# Editing an antibody against a BMC domain-containing protein

A helical glutamine, flanked by isoleucines, put a polar group amid the hydrophobic side chains of this binding site. It belonged to a BMC domain-containing protein from Chloroflexota, and both chains of the starting antibody Fv touched it.

Target sequence: MKGEQIMARTVGIIESRSLVDLMEATDRASKSADVRFVRYERIGEGRVATVMEGDIANLQIALEAARNGHHENGISTRLLTNVDPGLLGVFGLPGGKPWRW

Starting antibody: VH: QVKLQQSGAEFVKAGASVKLSCKTSGYNFRYRKMHWVKQSPGQGLEWIGEIYPEDDKTNYNQKFKGKATLTVDKSSSTAYMHLNSLTSEDSAVYYCTSGLGFDFSWGQGTTVTVSS VL: DIELTQSPLSLPVSLGDQASISCTSSQSLVDDDGFNQLHWYLQKPGQSPKLLIYTASYRHSGVPDRFSGSGSGTDFTLKISRVEAADLGIYFCSQTLDKPRTFGGGTKLEIK

In silico complex, binder last:
């Protein structure tokens, strides 16, 4: 096998229209389980997102924590497994190529 | 290491109340839901409810509304379940768990025996 | 409430056999991200339940690879490829898609 072994990646995304709410949700997620913050992302139309990485169990716990809290409005989450190596650059993950097209 | 240590067996009369405890360590208690599960004789499992310690928000199985009350003490990382108006149908083993489906740990269980 | 029906209720085996346990849900367990919120637990005699498989097919940390979970939507299967004495006990499926959280009725794995 050449040294280009594909590593399965699991990515969690937390989205909000409020940076403050996003940061609060990200903090809850980080404190709830062993997940790694990757970056914040502006996604247009006033929306911001946190990208996180971890195993699927820890990400499910973390994303649940992100949705918990005093106000559930405006927080949405997404969990992606087996992220294609061609998409790693879109999420800012190591080993990814820049998104084309 | 995640540990959930439950209080000891309870032997109580019908009509009484009991408060069970679940002391935790090894994880961030404030930011994980605590769940309670009843295991009846014959080994059926029923979800009683959950509490999010950070804001004390609870969700109960309708079957247990009015029977069970969930609380936490964040300073001691301890969850509590109060059961009122006990009957023989409440005789069971009660578990706390730091999550369902992705949980790290269940407590060892507390046996409640209700006598008439 | 989402009902989970396990089959069989009792499963006698010889050590080294393959065992297969079914869990059928009254509703699809697929969440908004496409994950099946169906989990498997083993309760050994005198012990609390312990997680084996989460999200239909993912093994919990420390669970041997002779345990495997499969299925999607409403029909799920737990397989044990080579039963050992340590595997004996009662197996429960559980769902976390909707509240109340619910459990299957259990399958007792026992020696013939």
């Amino acid at each position: 096998m050449k040294g280009e072994q594909i590593m399965a990646r699991t990515v969690g995304i937390i989205e909000s229209r409020s940076l403050v709410d996003l940061m609060e949700a990200t903090d809850r997620a980080s404190k709830s389980a062993d997940v790694r913050f990757v970056r914040y992302e502006r996604i247009g139309e006033g929306r911001v997102a946190t990208v996180m990485e971890g195993d699927i169990a820890n990400l499910q716990i973390a994303l649940e924590a992100a949705r918990n809290g005093h106000h559930e409005n405006g927080i949405s989450t997404r969990l992606l497994t087996n992220v294609d190596p061609g998409l790693l650059g879109v999420f800012g993950l190591p080993g990814g190529k820049p998104w084309r097209w | 290491q995640v540990k959930l240590q439950q209080s000891g067996a309870e032997f109580v009369k019908a009509g009484a109340s009991v408060k069970l405890s679940c002391k935790t360590s090894g994880y961030n208690f404030r930011y994980r839901k605590m769940h309670w599960v009843k295991q009846s004789p014959g080994q059926g499992l029923e979800w009683i409810g959950e509490i999010y310690p950070e804001d004390d928000k609870t969700n109960y199985n309708q079957k247990f509304k009015g029977k069970a009350t969930l609380t936490v003490d964040k300073s001691s990382s301890t969850a509590y379940m109060h059961l009122n108006s006990l009957t023989s149908e409440d005789s069971a083993v009660y578990y706390c768990t730091s999550g369902l489906g992705f949980d790290f740990s269940w407590g060892q269980g507390t046996t409640v025996t209700v006598s008439s | 409430d989402i009902e989970l029906t396990q089959s069989p209720l009792s499963l006698p085996v010889s050590l080294g056999d393959q065992a297969s346990i079914s869990c059928t849900s009254s509703q699809s367990l697929v969440d908004d991200d496409g994950f099946n919120q169906l989990h498997w637990y083993l309760q050994k005699p005198g012990q609390s339940p312990k997680l084996l498989i989460y999200t239909a097919s993912y093994r919990h940390s420390g669970v041997p690879d002779r345990f495997s979970g499969s299925g999607s939507g409403t029909d799920f299967t737990l397989k044990i490829s080579r039963v050992e004495a340590a595997d004996l006990g009662i197996y429960f499926c559980s769902q976390t898609l909707d509240k109340p959280r619910t459990f299957g009725g259990g399958t007792k794995l026992e020696i013939k």

Structures were predicted by computer, and each edit's effect on binding was judged from a model's scoring of the interface, not measured. Antibody residues are labelled heavy or light and numbered sequentially along each chain. Each design was compared with the reference, meaning the best design up to that point.

## Design 1: heavy p.Arg32Leu

Leucine replaced heavy Arg32, a CDR-H1 residue lying against target Ser32 and Ile61. The design ranked far lower, and the starting antibody remained the reference. The complex could not be modelled reliably, so it was only an inference that the position needed arginine's reach or polar tip.

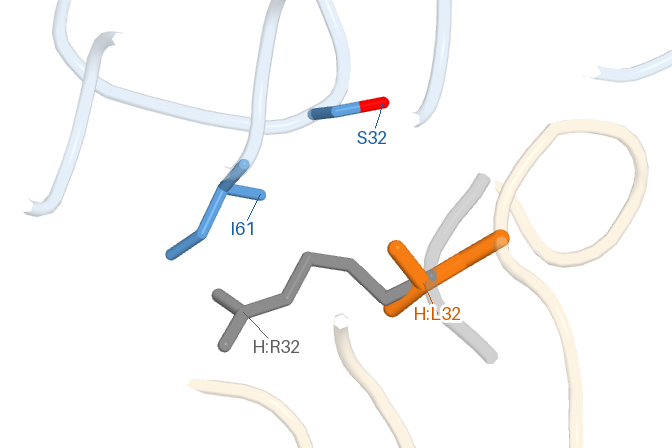
Heavy p.Arg32Leu, with the old side chain in gray, the new one in orange, and target Ser32 and Ile61 in blue. These views use one predicted model apiece and draw its polar contacts as dashes; a bond that most other predictions lack is treated as absent in the text.

## Design 2: heavy p.Tyr52Phe

This edit removed the hydroxyl from heavy Tyr52, which rested on target Asn68 from CDR-H2. Predicted affinity increased, and the design became the reference. Phenylalanine contacted target Arg28, Ala65 and Asn68, while heavy Lys33 gained packing and a salt bridge with target Glu64. Without a hydroxyl to accommodate, the ring probably settled more closely against the helix.

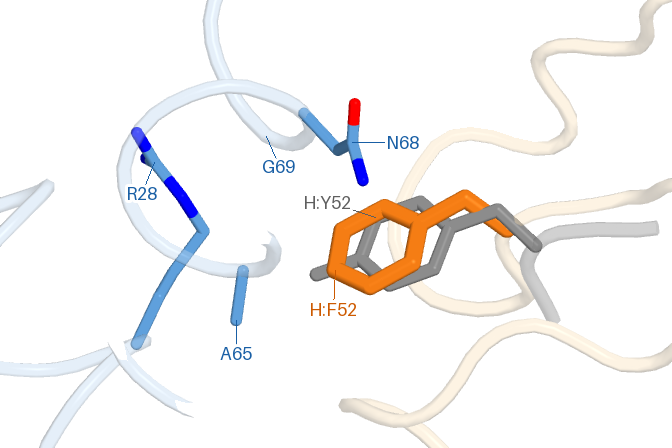
Heavy p.Tyr52Phe beside target Arg28, Ala65, Asn68 and Gly69.

## Design 3: light p.Tyr54Lys

Light Tyr54, a framework residue covering target Ile56 and Ala57, became lysine. The result was far inferior by the score and was dropped. No dependable binding arrangement emerged, but a flexible, charged chain was plausibly a poor substitute for a ring on this nonpolar patch.

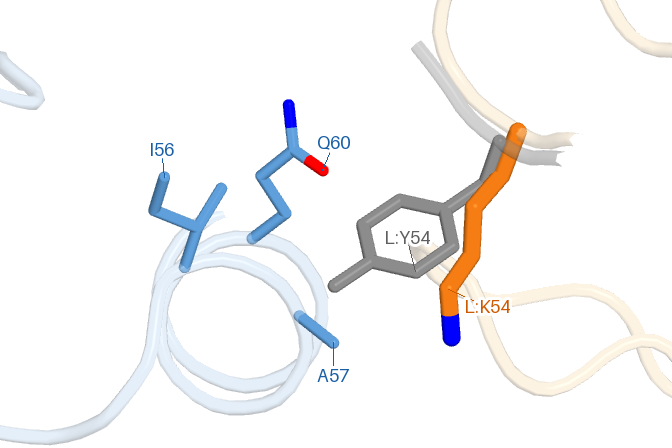
Light p.Tyr54Lys beside target Ile56, Ala57 and Gln60.

## Design 4: light p.Phe35Leu

In CDR-L1, leucine replaced light Phe35, which touched target Ile56, Leu79 and Thr81. This design ranked higher and took over as the reference. Leucine kept target Ile56 and Leu79 and exchanged Thr81 for Gln60. A smaller, branched hydrophobe may have fitted between the aliphatic side chains better than a flat ring.

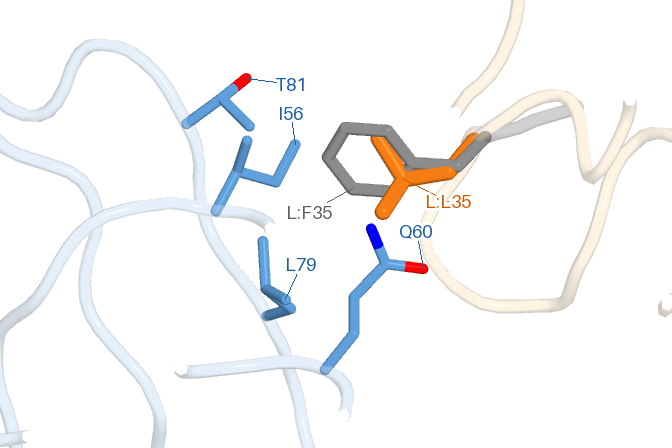
Light p.Phe35Leu among target Ile56, Gln60, Leu79 and Thr81.

## Design 5: heavy p.Phe52Gln / heavy p.Asp55Asn / light p.Leu35Asn

Amides replaced heavy Phe52 (on target Arg28, Ala65 and Asn68), heavy Asp55 (grazing target Asn68) and light Leu35 (on target Ile56, Gln60 and Leu79). Predicted affinity decreased sharply, and none was kept.

The antibody shifted on the target. Heavy Gln52 only brushed target Asn68, heavy Asn55 hydrogen-bonded to that residue's backbone, and light Asn35 hydrogen-bonded to target Thr81. These bonds apparently did not repay the lost hydrophobic packing, though no single edit could be blamed.

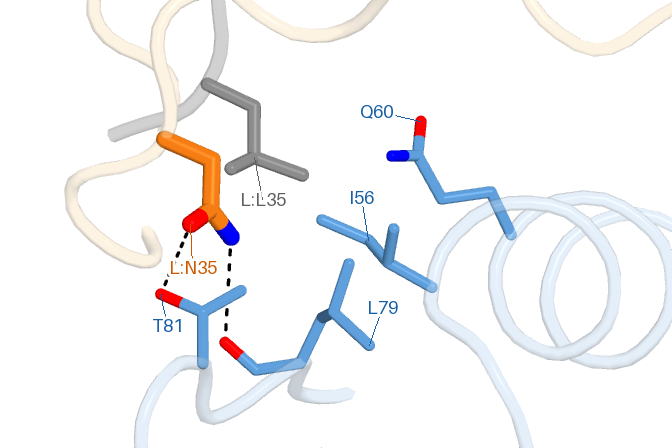
Light p.Leu35Asn among target Ile56, Gln60, Leu79 and Thr81.

## Design 6: heavy p.Tyr31Trp

Heavy Tyr31, lying along target Arg28, Lys31 and Ser32, was enlarged to tryptophan. The edit was expected to hurt badly, so tyrosine stayed. Tryptophan touched the same residues, but heavy Phe52 lost target Arg28. The bulkier ring may have disturbed nearby packing, although the contacts hardly explained so large a drop.

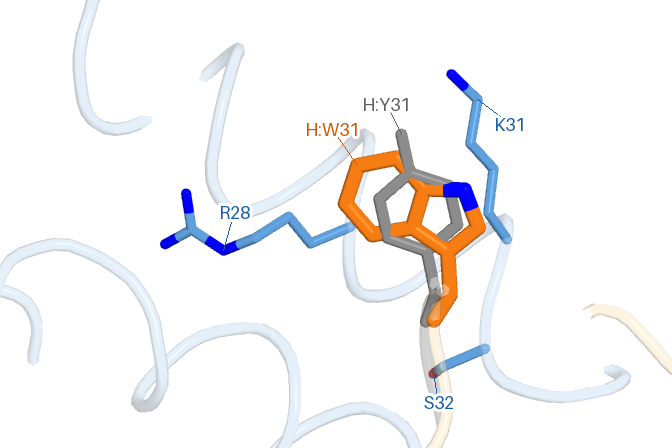
Heavy p.Tyr31Trp with target Arg28, Lys31 and Ser32.

## Design 7: heavy p.Asn28Asp / heavy p.Phe104Arg / light p.Asp33Asn

Heavy Asn28, resting on target Lys31, became aspartate, and heavy Phe104, which had no stable target contact, became arginine. Asparagine replaced light Asp33, which packed against target Arg78 and Leu79, forming a salt bridge to the former and a hydrogen bond to the latter's backbone. The combination was superior by the score, and all three edits entered the reference.

Light Asn33 kept only the target Leu79 contacts, heavy Asp28 skimmed target Lys31, and heavy Arg104 found no steady partner. Heavy Glu54 gained packing and a backbone hydrogen bond at target His70. Less favorably, heavy Arg30 approached the like-charged target Lys31, and heavy Lys33 lost its salt bridge. This design alone could not show which edit deserved credit.

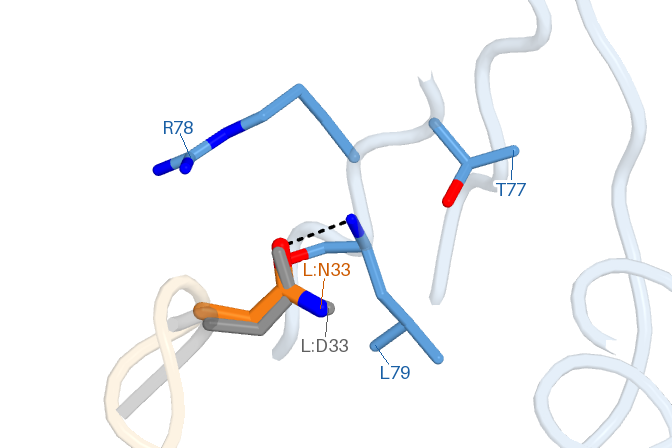
Light p.Asp33Asn beside target Thr77, Arg78 and Leu79.

## Design 8: heavy p.Phe52Lys

Heavy Phe52, now seated on target Ala65, Asn68 and Gly69, became lysine. The design ranked far below the reference and was discarded. Lysine hydrogen-bonded to the backbone of target Asn68, and heavy Glu54 left target His70 for a salt bridge with target Arg28. These polar contacts probably could not replace the ring's packing.

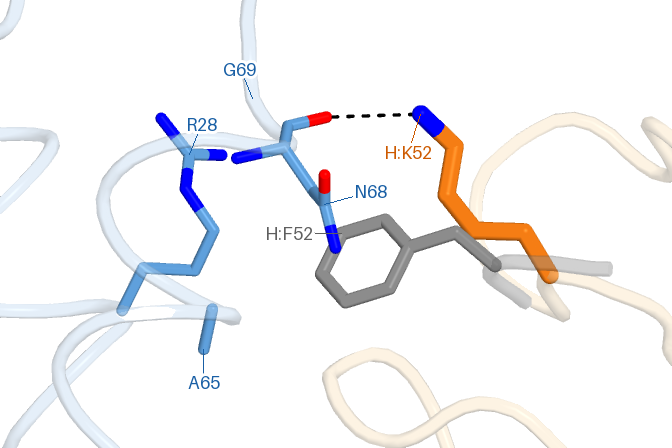
Heavy p.Phe52Lys with target Arg28, Ala65, Asn68 and Gly69.

## Design 9: heavy p.Lys57Val

Valine replaced heavy Lys57, the salt-bridge partner of target Glu72. Predicted affinity decreased, and lysine was retained. Valine made no lasting target contact, while heavy Phe52 and Glu54 let go of target Gly69 and His70, respectively. The charge pair may have helped hold CDR-H2 against this target loop.

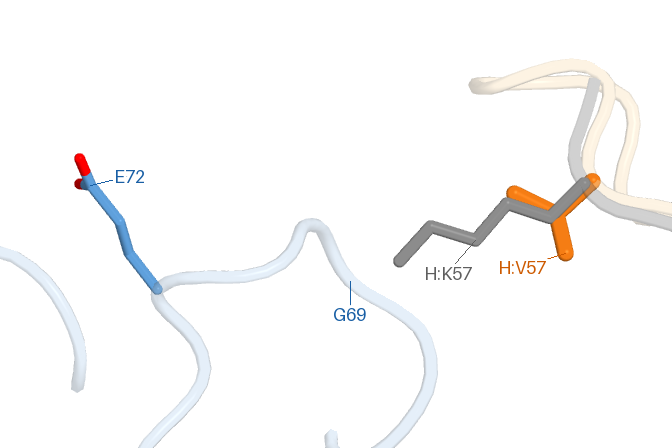
Heavy p.Lys57Val with target Gly69 and Glu72.

## Design 10: light p.Asn33Asp

Light Asn33, which touched target Leu79 and hydrogen-bonded to its backbone, reverted to aspartate. The reversion ranked lower, so asparagine stayed, its predicted benefit now isolated. Aspartate restored the salt bridge with target Arg78, but the heavy chain lost contacts at target Gly69 and His70. A locally attractive charge pair may have come at the expense of the fit elsewhere.

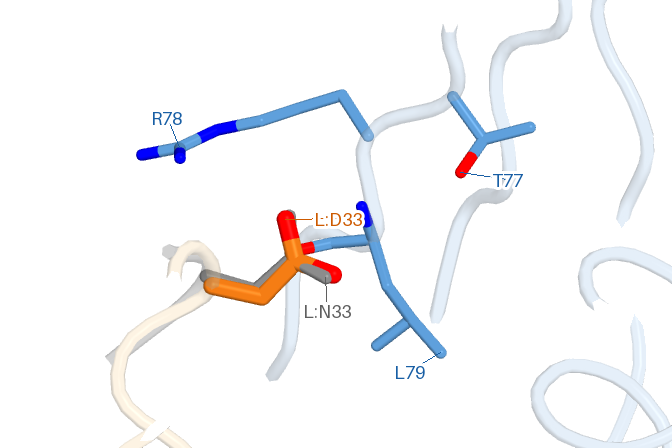
Light p.Asn33Asp beside target Thr77, Arg78 and Leu79.

## Design 11: heavy p.Phe52Leu

Leucine took the place of heavy Phe52 over target Ala65, Asn68 and Gly69. It proved inferior by the score and was not adopted. Of those partners, only target Asn68 remained. Hydrophobicity alone seemed insufficient here without the ring's broad face.

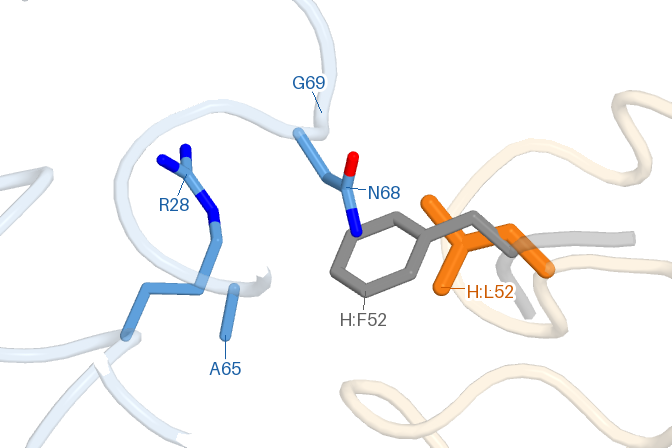
Heavy p.Phe52Leu near target Arg28, Ala65, Asn68 and Gly69.

## Design 12: heavy p.Phe52Asn

The same heavy Phe52, spanning target Ala65, Asn68 and Gly69, became asparagine. A large decrease in predicted affinity left the reference unchanged. Asparagine scarcely reached target Asn68, and heavy Lys33 no longer leaned on target Glu64. Being polar as well as small probably made it a poorer substitute than leucine.

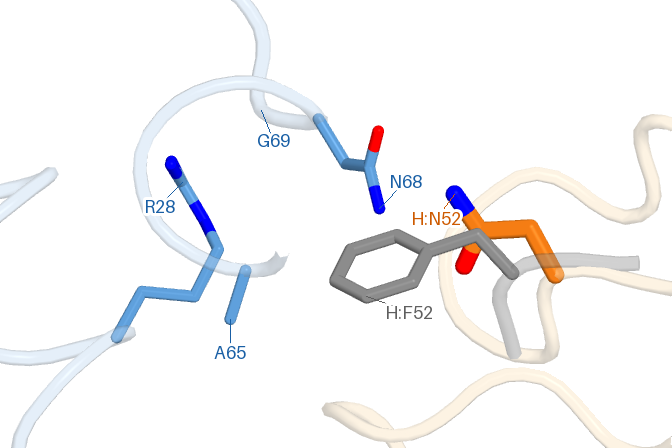
Heavy p.Phe52Asn with target Arg28, Ala65, Asn68 and Gly69.

## Design 13: light p.Asn33Glu

Glutamate replaced light Asn33, the hydrogen-bond partner of the target Leu79 backbone. The design ranked much lower and was set aside. Glutamate kept that bond and touched target Arg78 without forming a salt bridge, while heavy Glu54 and Asp55 lost their hydrogen bonds to the target loop. As with aspartate, negative charge appeared unhelpful, and the extra length may have added strain.

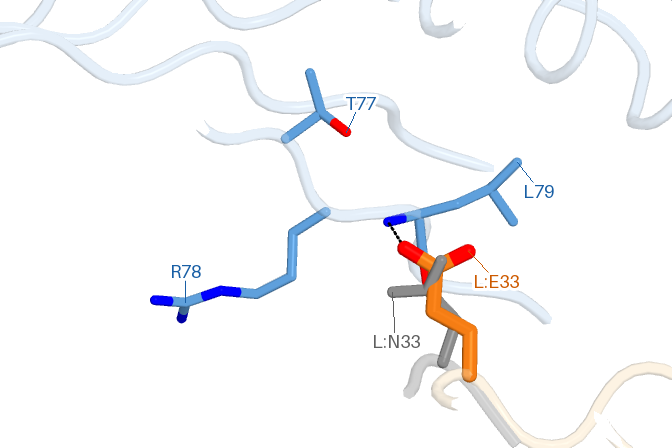
Light p.Asn33Glu near target Thr77, Arg78 and Leu79.

## Design 14: heavy p.Phe52Tyr / heavy p.Glu54Asp / light p.Leu35Phe

Heavy Phe52 (on target Ala65, Asn68 and Gly69) and light Leu35 (on target Ile56 and Leu79) reverted to their starting residues, while heavy Glu54 (on target His70) was shortened to aspartate. Together the edits were expected to hurt greatly, and all were dropped.

Heavy Tyr52 touched only target Asn68, and light Phe35 regained target Thr81. Heavy Asp54 had no stable partner, and heavy Asp55 lost target Gly69 and His70. A loosened CDR-H2 was a likely cause, but the edits' shares could not be separated.

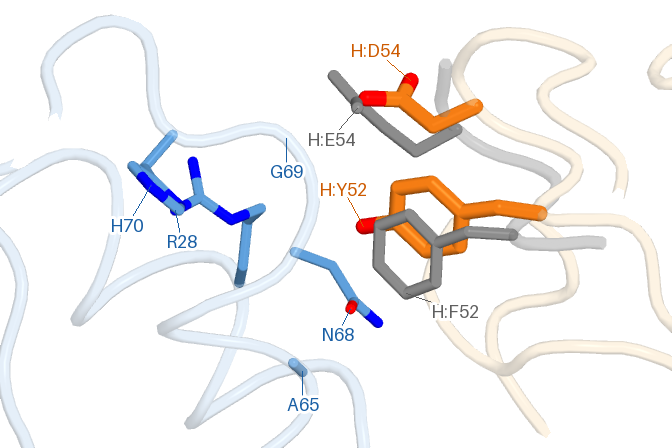
Heavy p.Phe52Tyr / heavy p.Glu54Asp with target Arg28, Ala65, Asn68, Gly69 and His70.

## Design 15: heavy p.Tyr31Lys

Lysine replaced heavy Tyr31 against target Arg28, Lys31 and Ser32. Predicted affinity decreased steeply, so the reference stood. Lysine reached the same residues, but presumably paid for placing a positive charge beside basic side chains. Taken with the tryptophan result, this suggested that both size and charge mattered.

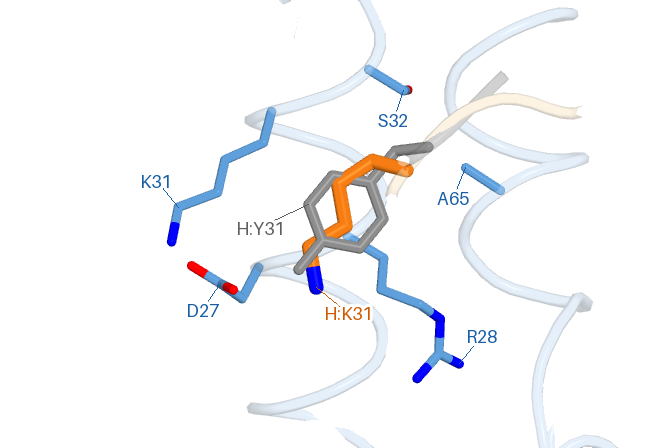
Heavy p.Tyr31Lys with target Asp27, Arg28, Lys31, Ser32 and Ala65.

## Design 16: heavy p.Phe52Tyr

This time the only edit was to return the hydroxyl to heavy Phe52, on target Ala65, Asn68 and Gly69. The design ranked lower, and phenylalanine remained. Tyrosine held target Asn68 and Gly69 but lost Ala65, consistent with the hydroxyl hindering a close fit against the helix.

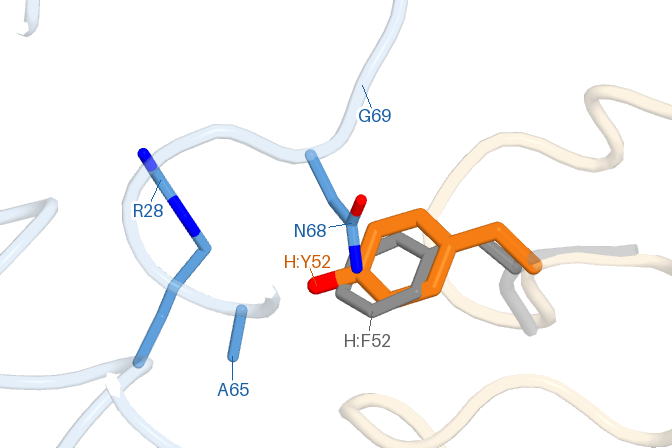
Heavy p.Phe52Tyr beside target Arg28, Ala65, Asn68 and Gly69.

## Design 17: heavy p.Asp28Asn / heavy p.Phe52Tyr / light p.Leu35Phe

Starting residues returned in place of heavy Asp28 (grazing target Lys31), heavy Phe52 (on target Ala65, Asn68 and Gly69) and light Leu35 (on target Ile56 and Leu79). By the score this design was far inferior, and it was not carried forward.

Heavy Asn28 settled against target Lys31 and light Phe35 added target Thr81, but heavy Tyr52 kept only target Asn68. The costs of undoing two individually favored edits may have accumulated, while the role of heavy position 28 stayed unresolved.

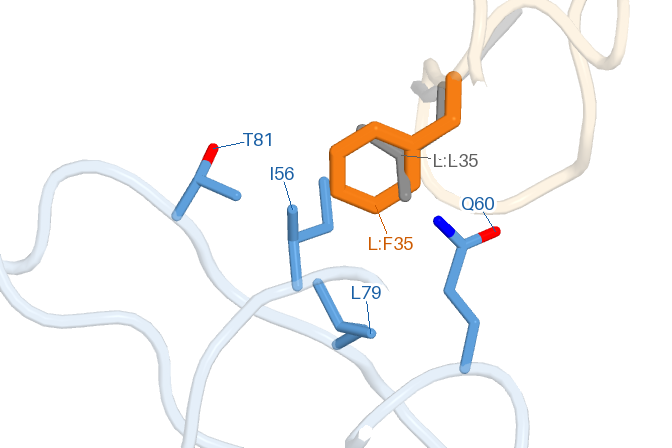
Light p.Leu35Phe among target Ile56, Gln60, Leu79 and Thr81.

## Design 18: heavy p.Arg32Ser

Serine replaced heavy Arg32, which hydrogen-bonded to the backbone of target Ser32 and lay against target Ile61. The edit was expected to hurt severely and was rejected. Serine made no persistent target contact. Like leucine earlier, it probably lacked the length to pack and donate that hydrogen bond at once.

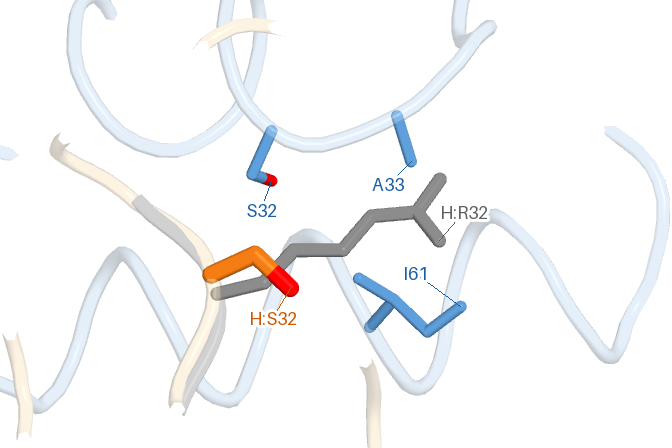
Heavy p.Arg32Ser with target Ser32, Ala33 and Ile61.

## The final design

Design 7 was the best overall, ranking far higher than the starting antibody, with a confidently predicted interface. It carried heavy p.Asn28Asp / p.Tyr52Phe / p.Phe104Arg and light p.Asp33Asn / p.Phe35Leu.

Final antibody: VH: QVKLQQSGAEFVKAGASVKLSCKTSGYDFRYRKMHWVKQSPGQGLEWIGEIFPEDDKTNYNQKFKGKATLTVDKSSSTAYMHLNSLTSEDSAVYYCTSGLGFDRSWGQGTTVTVSS VL: DIELTQSPLSLPVSLGDQASISCTSSQSLVDDNGLNQLHWYLQKPGQSPKLLIYTASYRHSGVPDRFSGSGSGTDFTLKISRVEAADLGIYFCSQTLDKPRTFGGGTKLEIK

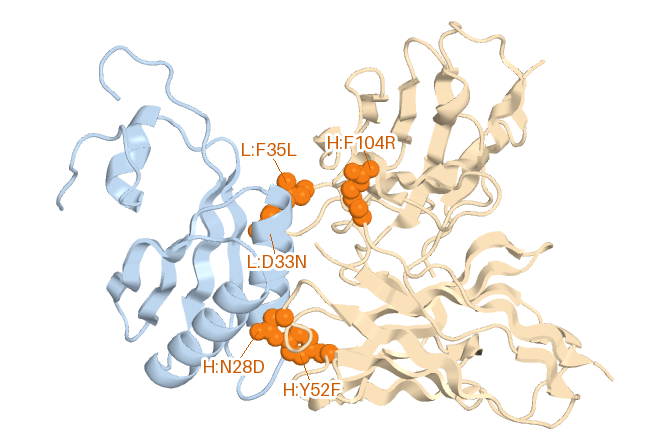
The whole final complex, with the target in pale blue, the antibody in pale orange, and side chains that differ from the start as orange spheres.

## What this target wanted from a binder

On the heavy chain, the predictions favored phenylalanine at position 52, giving a broad nonpolar face to target Ala65, Asn68 and Gly69. Tyrosine and leucine ranked lower there, and lysine and asparagine far lower. They also favored heavy Tyr31 against target Arg28 and Lys31, the long heavy Arg32 between target Ser32 and Ile61, and a positive heavy Lys57 opposite target Glu72. Heavy Glu54's hydrogen bond to target His70 vanished in every later design, even after distant edits, so its own contribution was uncertain.

On the light chain, they favored a compact hydrophobic Leu35 on target Ile56 and Leu79, a neutral Asn33 at the backbone of target Leu79, and aromatic Tyr54 over target Ile56 and Ala57. Target Gln60 was held by heavy Phe102 and by light Gln37 and Thr55, none of which was varied.

The predictions argued against polar or charged replacements at hydrophobic contacts, shorter residues at heavy position 32, extra bulk or positive charge at heavy position 31, and acids at light position 33. In these models, a new salt bridge or hydrogen bond did not reliably make up for lost packing.